Fitting an antibody to a stress responsive barrel protein

An aspartate sits in an exposed loop, with glutamates close by on either side. It belongs to our target, a stress responsive alpha/beta barrel protein from Ilumatobacteraceae, possibly just one domain of it. Every structure and binding effect here is computed rather than observed.

The target: MPFRHVVMFEFDEHVDDEHIERLRDALSALPPEIEEIRSYVHGRDVNISEGNYDYVVVADFDNVHGFIAYRDHPKHVLVIEELIKGHVVNRAAVQYQYGAH

The starting antibody Fv: VH: EVQLLESGGGVVQPGGSLRLSCAASGFTLKSSIMNWVRQAPGRGLEWVSAILPYTGKTYYADSVKGRFTISRDNSKNTLYLQMNSLRAEDTAVYYCAKAIDDEFGIVNLRQLAYWGQGTLVTVSS VL: DIVMTQSPLSLPVTPGEPASISCRSSQSLVRKNGQNYLDWYLQKPGQSPQLLIYLASTRFSGVPDRFSGSGSGTDFTLKISRVEAEDVGVYYCMQSKRSSLTFGQGTRLEIK

Here is the predicted structure of the unmutated complex.
């Protein structure tokens, strides 16, 4: 069953535009290196509505095992450690299956 | 088991320097927010400094900014506080404190879950 | 900086009676997840501080259920349903919303 992972981040106040650009570039570099990623879209909130989170990632996989491979992949872990863990004060996430015939 | 052990306190004259150490065990120092908190004799708690996981971005209370430097040595799993230009008002017990861990390993939480026993710094002539 | 104000500063209590400590912040402690970044610590005589309650109402591991936290925004309360002799010490609230952490002045709880 196709598997979708949606995660949103709130950044710490020290995070500037340069950091967010580095994060965007690092995330965009993951699909070529992680074959399990079926679809990968992400971006900043545009601040039209109040109270939104700051950044979203939407990742699709052929099944839950593809997600687990992505979650534990060394390149993904490196992005978390260098660009997310030090810089995110909370997150929200949803994961669901879709596309059954 | 998380353990934190401070050392390096002592008596120093105004204008002097000391380096405090905090030996950590039971966790990897690099992956946690680490803090120094002080308490002057008979007084309340005052946060001094923090260092963030991985990137090592640092924060300081205004009262110590420019005089104190927080750092870590990941190979020794040891946190440091370099204190320069010491003043009488810096006299306090200095605690090393580890922030609570996030369940998912993603979020920086700043609640001070684990504390060392403290080390006394006395600044007097 | 976010200023934290506690009341009372001194709280004499008879064993077995309830106790209540108030904490007020100069700014809202809420983040986008709806959580309030207000924590409570106890420093027993001669000991290091220990975490009691975090995120306004969550008890830290090993903390007895007679301790409870409540409140939101700028106003918070720590309650002890039945004070025991071992609860003697100084209670501090702390905001953990910002990197520059700030504590209240402390509330000294003593047995009458």
């Amino acid at each position: 069953m196709p598997f979708r992972h949606v995660v949103m981040f709130e950044f710490d106040e020290h995070v500037d535009d340069e950091h967010i650009e580095r994060l965007r570039d690092a995330l965009s570099a993951l699909p070529p290196e992680i074959e399990e990623i079926r679809s990968y879209v992400h971006g900043r909130d545009v601040n039209i509505s109040e109270g939104n989170y700051d950044y979203v990632v939407v990742a699709d996989f052929d099944n839950v095992h593809g997600f687990i491979a992505y979650r534990d992949h060394p390149k993904h872990v490196l992005v978390i450690e260098e660009l997310i863990k030090g810089h995110v004060v909370n997150r929200a996430a949803v994961q669901y299956q879709y596309g059954a015939h | 088991e998380v353990q934190l052990l401070e050392s390096g306190g002592g008596v120093v004259q105004p204008g002097g320097s000391l380096r405090l150490s905090c030996a950590a065990s039971g966790f990897t120092l690099k992956s946690s927010i680490m803090n120094w908190v002080r308490q002057a004799p008979g007084r309340g708690l005052e946060w001094v400094s923090a260092i963030l996981p991985y990137t090592g971005k640092t924060y300081y209370a205004d009262s110590v900014k420019g005089r104190f430097t927080i750092s870590r040595d990941n190979s020794k799993n040891t946190l440091y506080l370099q204190m320069n230009s010491l003043r009488a008002e810096d006299t306090a017990v200095y605690y090393c404190a580890k922030a609570i861990d996030d369940e998912f390993g993603i979020v920086n939480l700043r609640q001070l879950a684990y504390w060392g026993q403290g080390t006394l710094v006395t600044v007097s002539s | 900086d976010i200023v934290m104000t506690q009341s009372p500063l001194s709280l004499p209590v008879t064993p077995g009676e309830p106790a209540s400590i108030s904490c007020r912040s100069s700014q809202s402690l809420v983040r986008k997840n709806g959580q309030n970044y207000l924590d409570w610590y106890l420093q027993k005589p001669g000991q290091s501080p220990q975490l009691l309650i975090y995120l306004a109402s969550t008890r830290f591991s090993g903390v007895p259920d007679r301790f409870s936290g409540s409140g939101s925004g700028t106003d918070f309360t720590l309650k002890i349903s039945r004070v025991e002799a071992e609860d003697v010490g100084v209670y501090y609230c702390m905001q953990s919303k910002r990197s520059s952490l700030t504590f209240g002045q402390g509330t000294r709880l003593e047995i009458k």

H: and L: mark the antibody's heavy and light chains, and unprefixed residues are the target's. Numbering runs sequentially along each chain. Our aspartate is Asp12, and the site also takes in strand residues Val89 to Arg91 and a loop around Gly86. Each candidate is built on, and compared with, the best design so far.

Problem: Would H:F104L, H:I106M and L:Y37F make predicted binding worse or better?

Solution: Worse, so the starting design stays. H:Leu104 still lies against Arg91, and H:Met106 against Ile80 and Arg91. Removing the L:Tyr37 hydroxyl ends a faint contact with Asn90, and L:Arg31 loses its salt bridge to Glu13. Those polar losses may matter, but no swap is isolated.

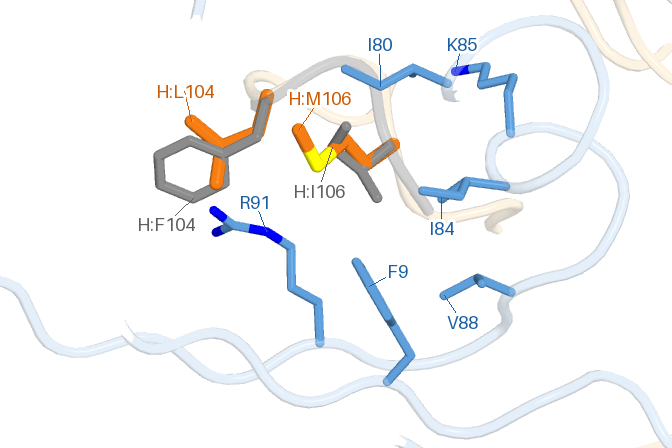
H:I106M and H:F104L near Ile80 and Arg91, with old side chains gray, new ones orange and target residues blue. Each close-up shows one of several predicted models, with close polar atoms joined by dashes; the discussion ignores those that don't recur across predictions.

Problem: Are H:F104D, H:I106M and L:R31K worth keeping?

Solution: No, predicted binding declines sharply. The original residues cover Arg91 and Ile80 and, through L:Arg31, pair with Glu10 and Glu13. The candidate has no reliable modelled placement, so contacts cannot explain the drop.

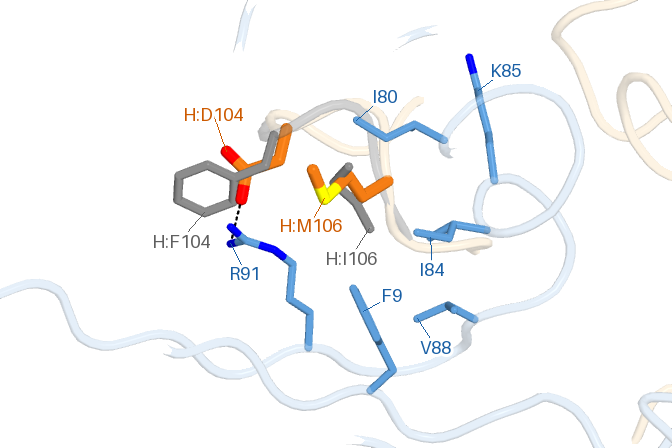
H:I106M and H:F104D near Ile80 and Arg91.

Problem: Do H:T55S, H:K57S and H:F104W give a stronger or weaker binder?

Solution: Neither; the model finds it equivalent, and the swaps are set aside. H:Ser55 trades packing on Glu82 and His87 for a hydrogen bond to His87. The short H:Ser57 leaves His14, and H:Trp104 only grazes Arg91 despite its larger ring. Gains and losses may cancel.

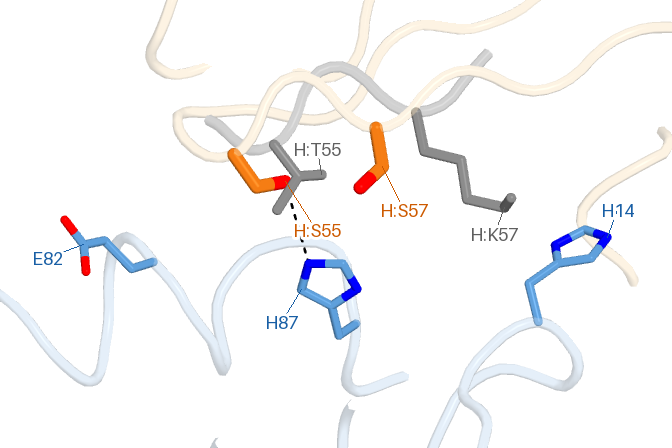
H:T55S and H:K57S beside His14, Glu82 and His87.

Problem: Is a candidate with H:R110V, L:N33Y and L:R98K expected to bind worse?

Solution: Yes, far worse, and it is dropped. The arginines pair with Asp12 and Glu13, while L:Asn33 rests on Asn90. Valine cannot form a salt bridge, but with no trustworthy structure for the candidate, the cause stays open.

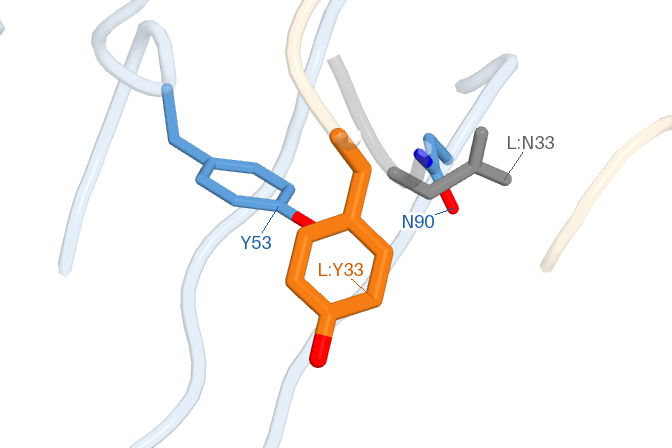
L:N33Y near Tyr53 and Asn90.

Problem: Is it true that H:L52N, H:T55S and H:Q111E weaken predicted binding?

Solution: No, they strengthen it greatly, and this becomes the best design so far. H:Ser55 shifts from Glu82 and His87 onto Gly86, and H:Asn108 gains a hydrogen bond to Asp12. H:Asn52 only brushes Gly86, much as the leucine did, and position 111 has no lasting target contact. Some packing on Glu81, Lys85 and Arg91 disappears, so the benefit may lie in how the loops settle.

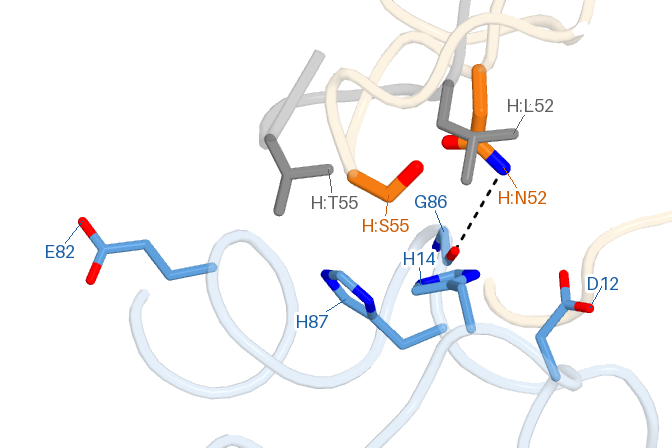
H:T55S and H:L52N among Asp12, His14, Gly86 and His87.

Problem: Would H:Y54F, H:K57I and H:L109R make modelled binding worse or better?

Solution: Better, and all three carry forward. H:Phe54 covers Lys85 and Gly86 as the tyrosine did, H:Ile57 takes over the lysine's place on His14, and position 109 stays clear of the target. Less polar side chains may be easier to bury, but these unchanged contacts do not explain the gain.

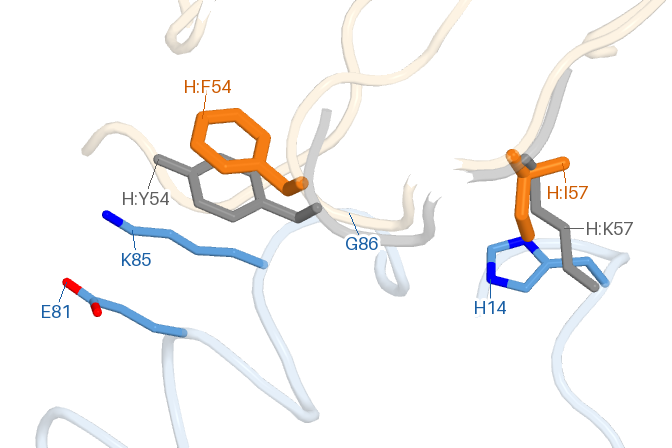
H:Y54F and H:K57I near His14, Lys85 and Gly86.

Problem: Is H:F104Q worth keeping?

Solution: Yes, predicted binding improves, and it joins the best design so far. The phenylalanine by now only skims Arg91, whereas glutamine's amide hydrogen bonds to it. L:Ser99 also gains hydrogen bonds to Glu13 as L:Arg31 lets go of that residue. This lone swap suggests that a neutral polar partner suits Arg91.

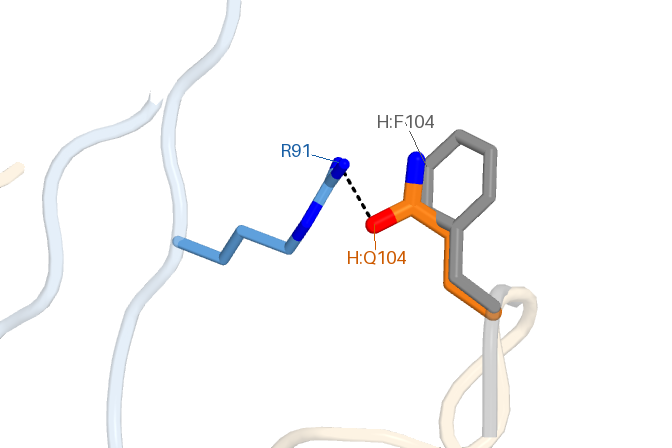
H:F104Q beside Arg91.

Problem: Do H:S55K, H:N108Q and L:R98I give a stronger or weaker binder?

Solution: Weaker, by prediction, so they are left behind. H:Lys55 reaches Glu82 instead of Gly86, and position 98 of the light chain stays marginal to Glu13. H:Gln108 keeps the backbone bonds to Gly86 and Val88 but misses Asp12, perhaps because its amide sits one carbon farther out.

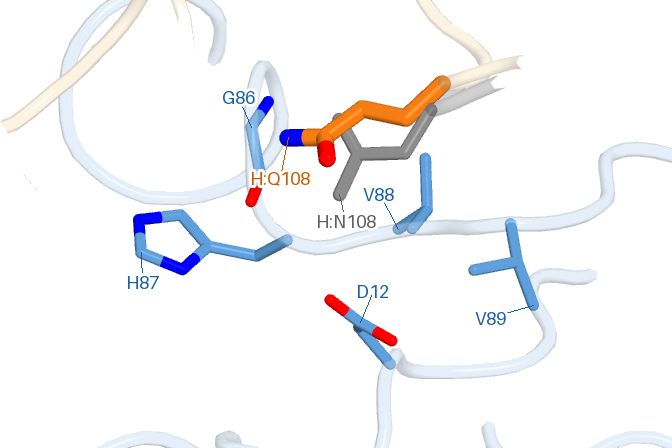
H:N108Q near Asp12, Gly86 and Val88.

Problem: Is the H:S55T candidate expected to bind worse?

Solution: No, about equally, and serine stays. Threonine keeps the Gly86 contact and adds His87, while H:Asn52 bonds to the Gly86 backbone. Either small side chain seems to fit, hinting that the earlier large gain owes more to H:L52N or H:Q111E.

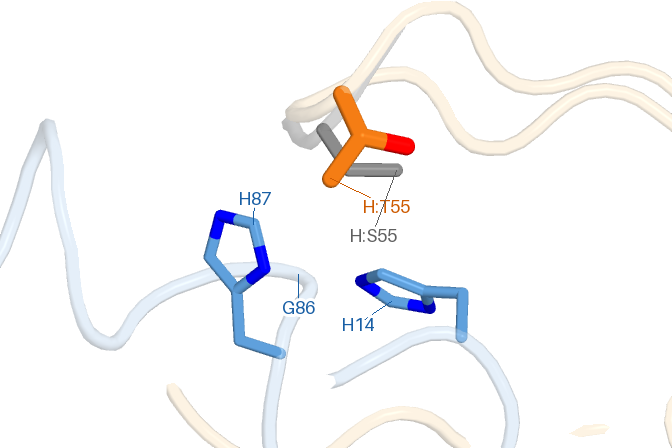
H:S55T near His14, Gly86 and His87.

Problem: Is it true that H:F54Y, H:I57V and L:K32A weaken predicted binding?

Solution: Yes, and they are discarded. H:Tyr54 holds Lys85 but not Gly86, and H:Val57 still meets His14. L:Lys32 stretches past Glu10, Gly51, Asn52 and Tyr53 to a salt bridge with Asp54. Alanine keeps only the backbone bond to Glu10 and contact with Tyr53, making it the likeliest cause.

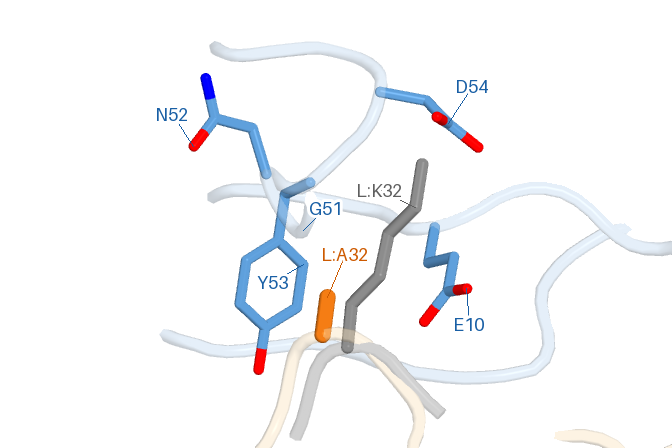
L:K32A among Glu10, Asn52, Tyr53 and Asp54.

Problem: Would H:F54P, H:R110K and L:R98D make predicted binding worse or better?

Solution: Worse, so none is kept. H:Lys110 preserves the Asp12 salt bridge, but H:Pro54 touches only Lys85, and both it and H:Ser55 come off Gly86. L:Asp98 puts negative charge beside Glu13, which the arginine only brushed. Repulsion and lost packing could both contribute.

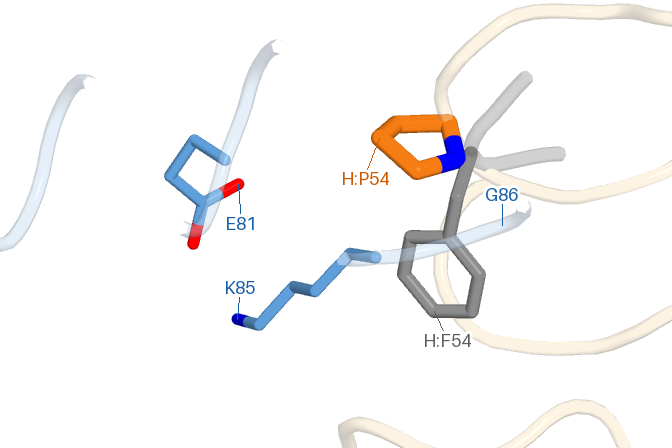
H:F54P near Lys85 and Gly86.

Problem: Are H:N52R, H:Q104F and H:R110Q worth keeping?

Solution: No, computed binding falls steeply. H:Arg52 forms a salt bridge with Asp12, but H:Gln110 gives up the existing one, and H:Phe104 loses the bond to Arg91. L:Lys32 also loses its backbone bond to Glu10. Supplying the charge from another loop apparently does not make up for all this.

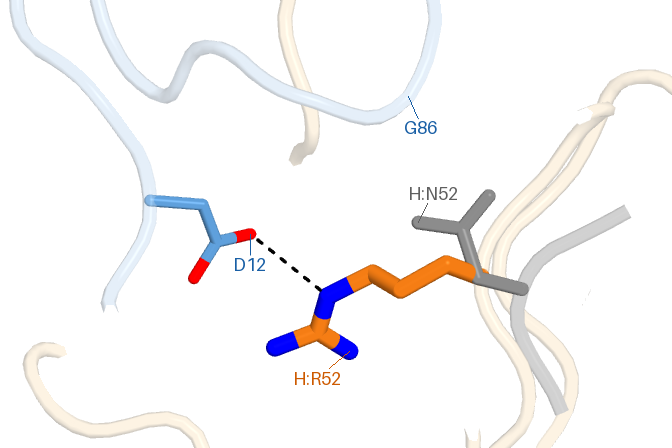
H:N52R near Asp12 and Gly86.

Problem: Does L:N33Q give a stronger or weaker binder?

Solution: Weaker, the model suggests, so asparagine stays. It packs against Asn90 and hydrogen bonds to it, while the longer glutamine turns toward Gly51 and Tyr53. L:Gln35 picks up Asn90, but L:Lys32 loses its Glu10 backbone bond and its packing on Asn52 and Tyr53. The extra carbon seems to displace this neighbor.

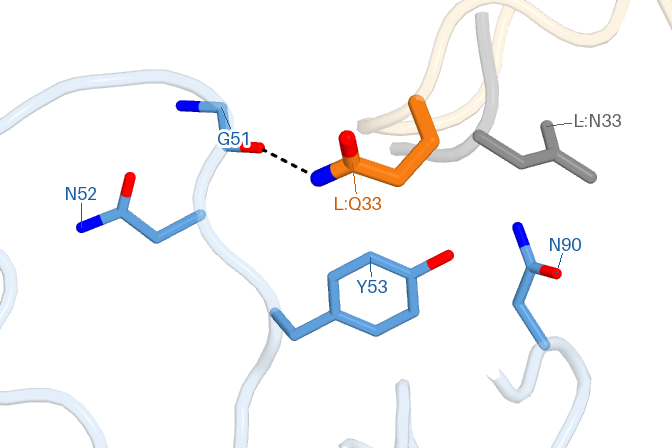
L:N33Q among Gly51, Tyr53 and Asn90.

Problem: Is a candidate with H:N108E, H:R110G and L:Y37H expected to bind worse?

Solution: Yes, much worse, and it is rejected. Asp12 loses both its hydrogen bond and its salt bridge, and now faces the like charge of H:Glu108. L:His37 fails to keep the tyrosine's bond to Asn90, and L:Ser99 releases Glu13. Leaving the acidic loop without these partners is probably costly.

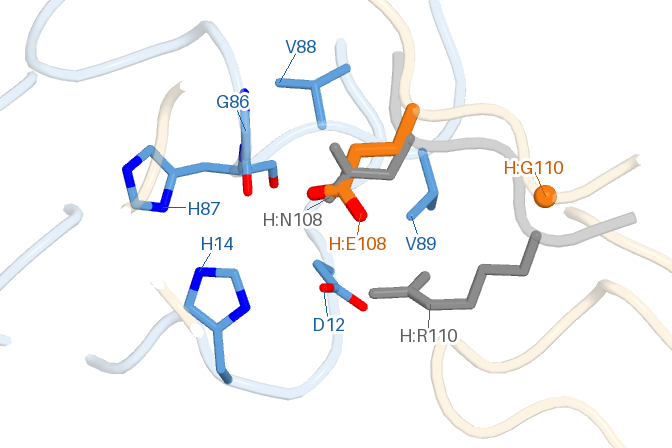
H:N108E and H:R110G near Asp12, Gly86 and Val88.

Problem: Is it true that H:L29I, H:I57T and L:N33D weaken predicted binding?

Solution: Yes, by a wide margin, so they go no further. Heavy position 29 stays off the target, and H:Thr57 still meets His14. L:Asp33 rests on Asn90 without the hydrogen bond and brings negative charge toward an acidic surface. That may hurt, as may H:Ile106 slipping off Arg91.

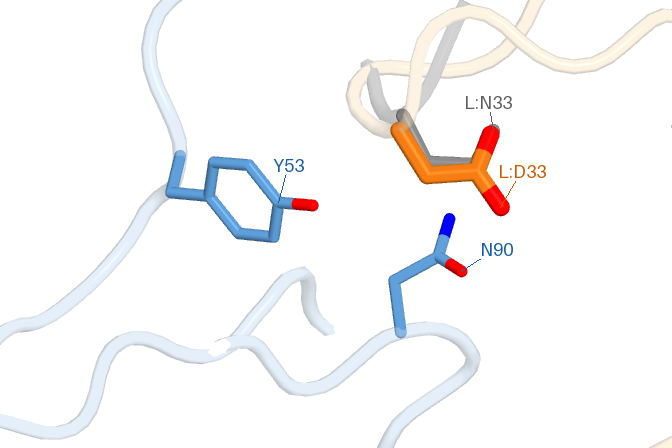
L:N33D near Tyr53 and Asn90.

Problem: Would H:N52K, H:Y59F and L:Y37W make predicted binding worse or better?

Solution: Far worse, so the best design so far stands. H:Lys52 pairs with Asp12, but H:Asn108 loses its bond there. H:Phe59 settles on His14 as H:Ile57 leaves it, and L:Trp37 trades the Asn90 bond for packing on Val89. Like arginine, lysine at heavy position 52 may unsettle existing contacts, though neither is tested alone.

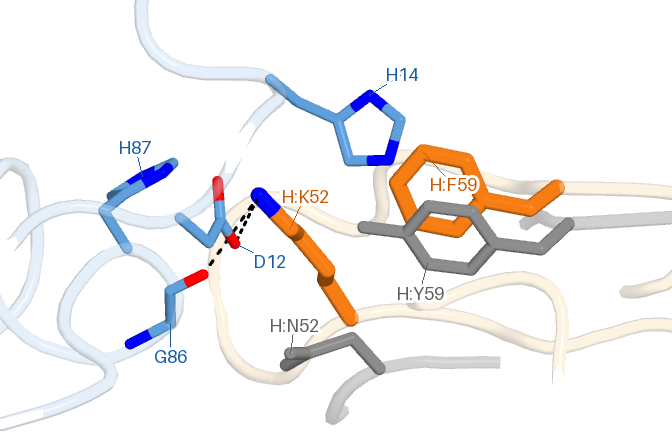
H:N52K and H:Y59F near Asp12, His14 and Gly86.

The best design overall carries H:L52N, H:Y54F, H:T55S, H:K57I, H:F104Q, H:L109R and H:Q111E. It is predicted to bind far better than the start, with a confidently modelled interface.

Its sequence: VH: EVQLLESGGGVVQPGGSLRLSCAASGFTLKSSIMNWVRQAPGRGLEWVSAINPFSGITYYADSVKGRFTISRDNSKNTLYLQMNSLRAEDTAVYYCAKAIDDEQGIVNRRELAYWGQGTLVTVSS VL: DIVMTQSPLSLPVTPGEPASISCRSSQSLVRKNGQNYLDWYLQKPGQSPQLLIYLASTRFSGVPDRFSGSGSGTDFTLKISRVEAEDVGVYYCMQSKRSSLTFGQGTRLEIK

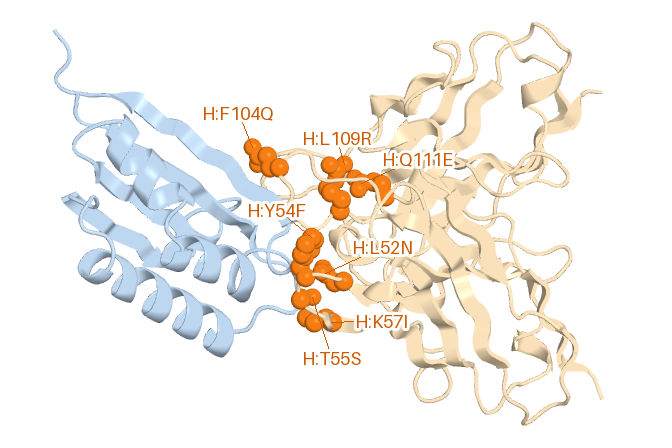
The final complex, with the target pale blue, the binder pale orange and changed side chains as orange spheres.

What does this target want? The predictions favor well-placed partners for its acids: H:Asn108 and H:Arg110 at Asp12, L:Arg31 at Glu10, L:Ser99 at Glu13, and the long L:Lys32 reaching Asp54. Along the strand they favor neutral hydrogen bonders, with H:Gln104 at Arg91 and L:Asn33 and L:Tyr37 at Asn90, beside the nonpolar H:Ile106 and H:Val107. H:Phe54 and a small residue at H:55 cover Gly86, while H:Ile57 meets His14.

They argue against lengthening L:Asn33 and, less surely because those swaps come in groups, against acids facing the acidic patch, long basic side chains at H:52, and removing the charge from L:Lys32 or H:Arg110.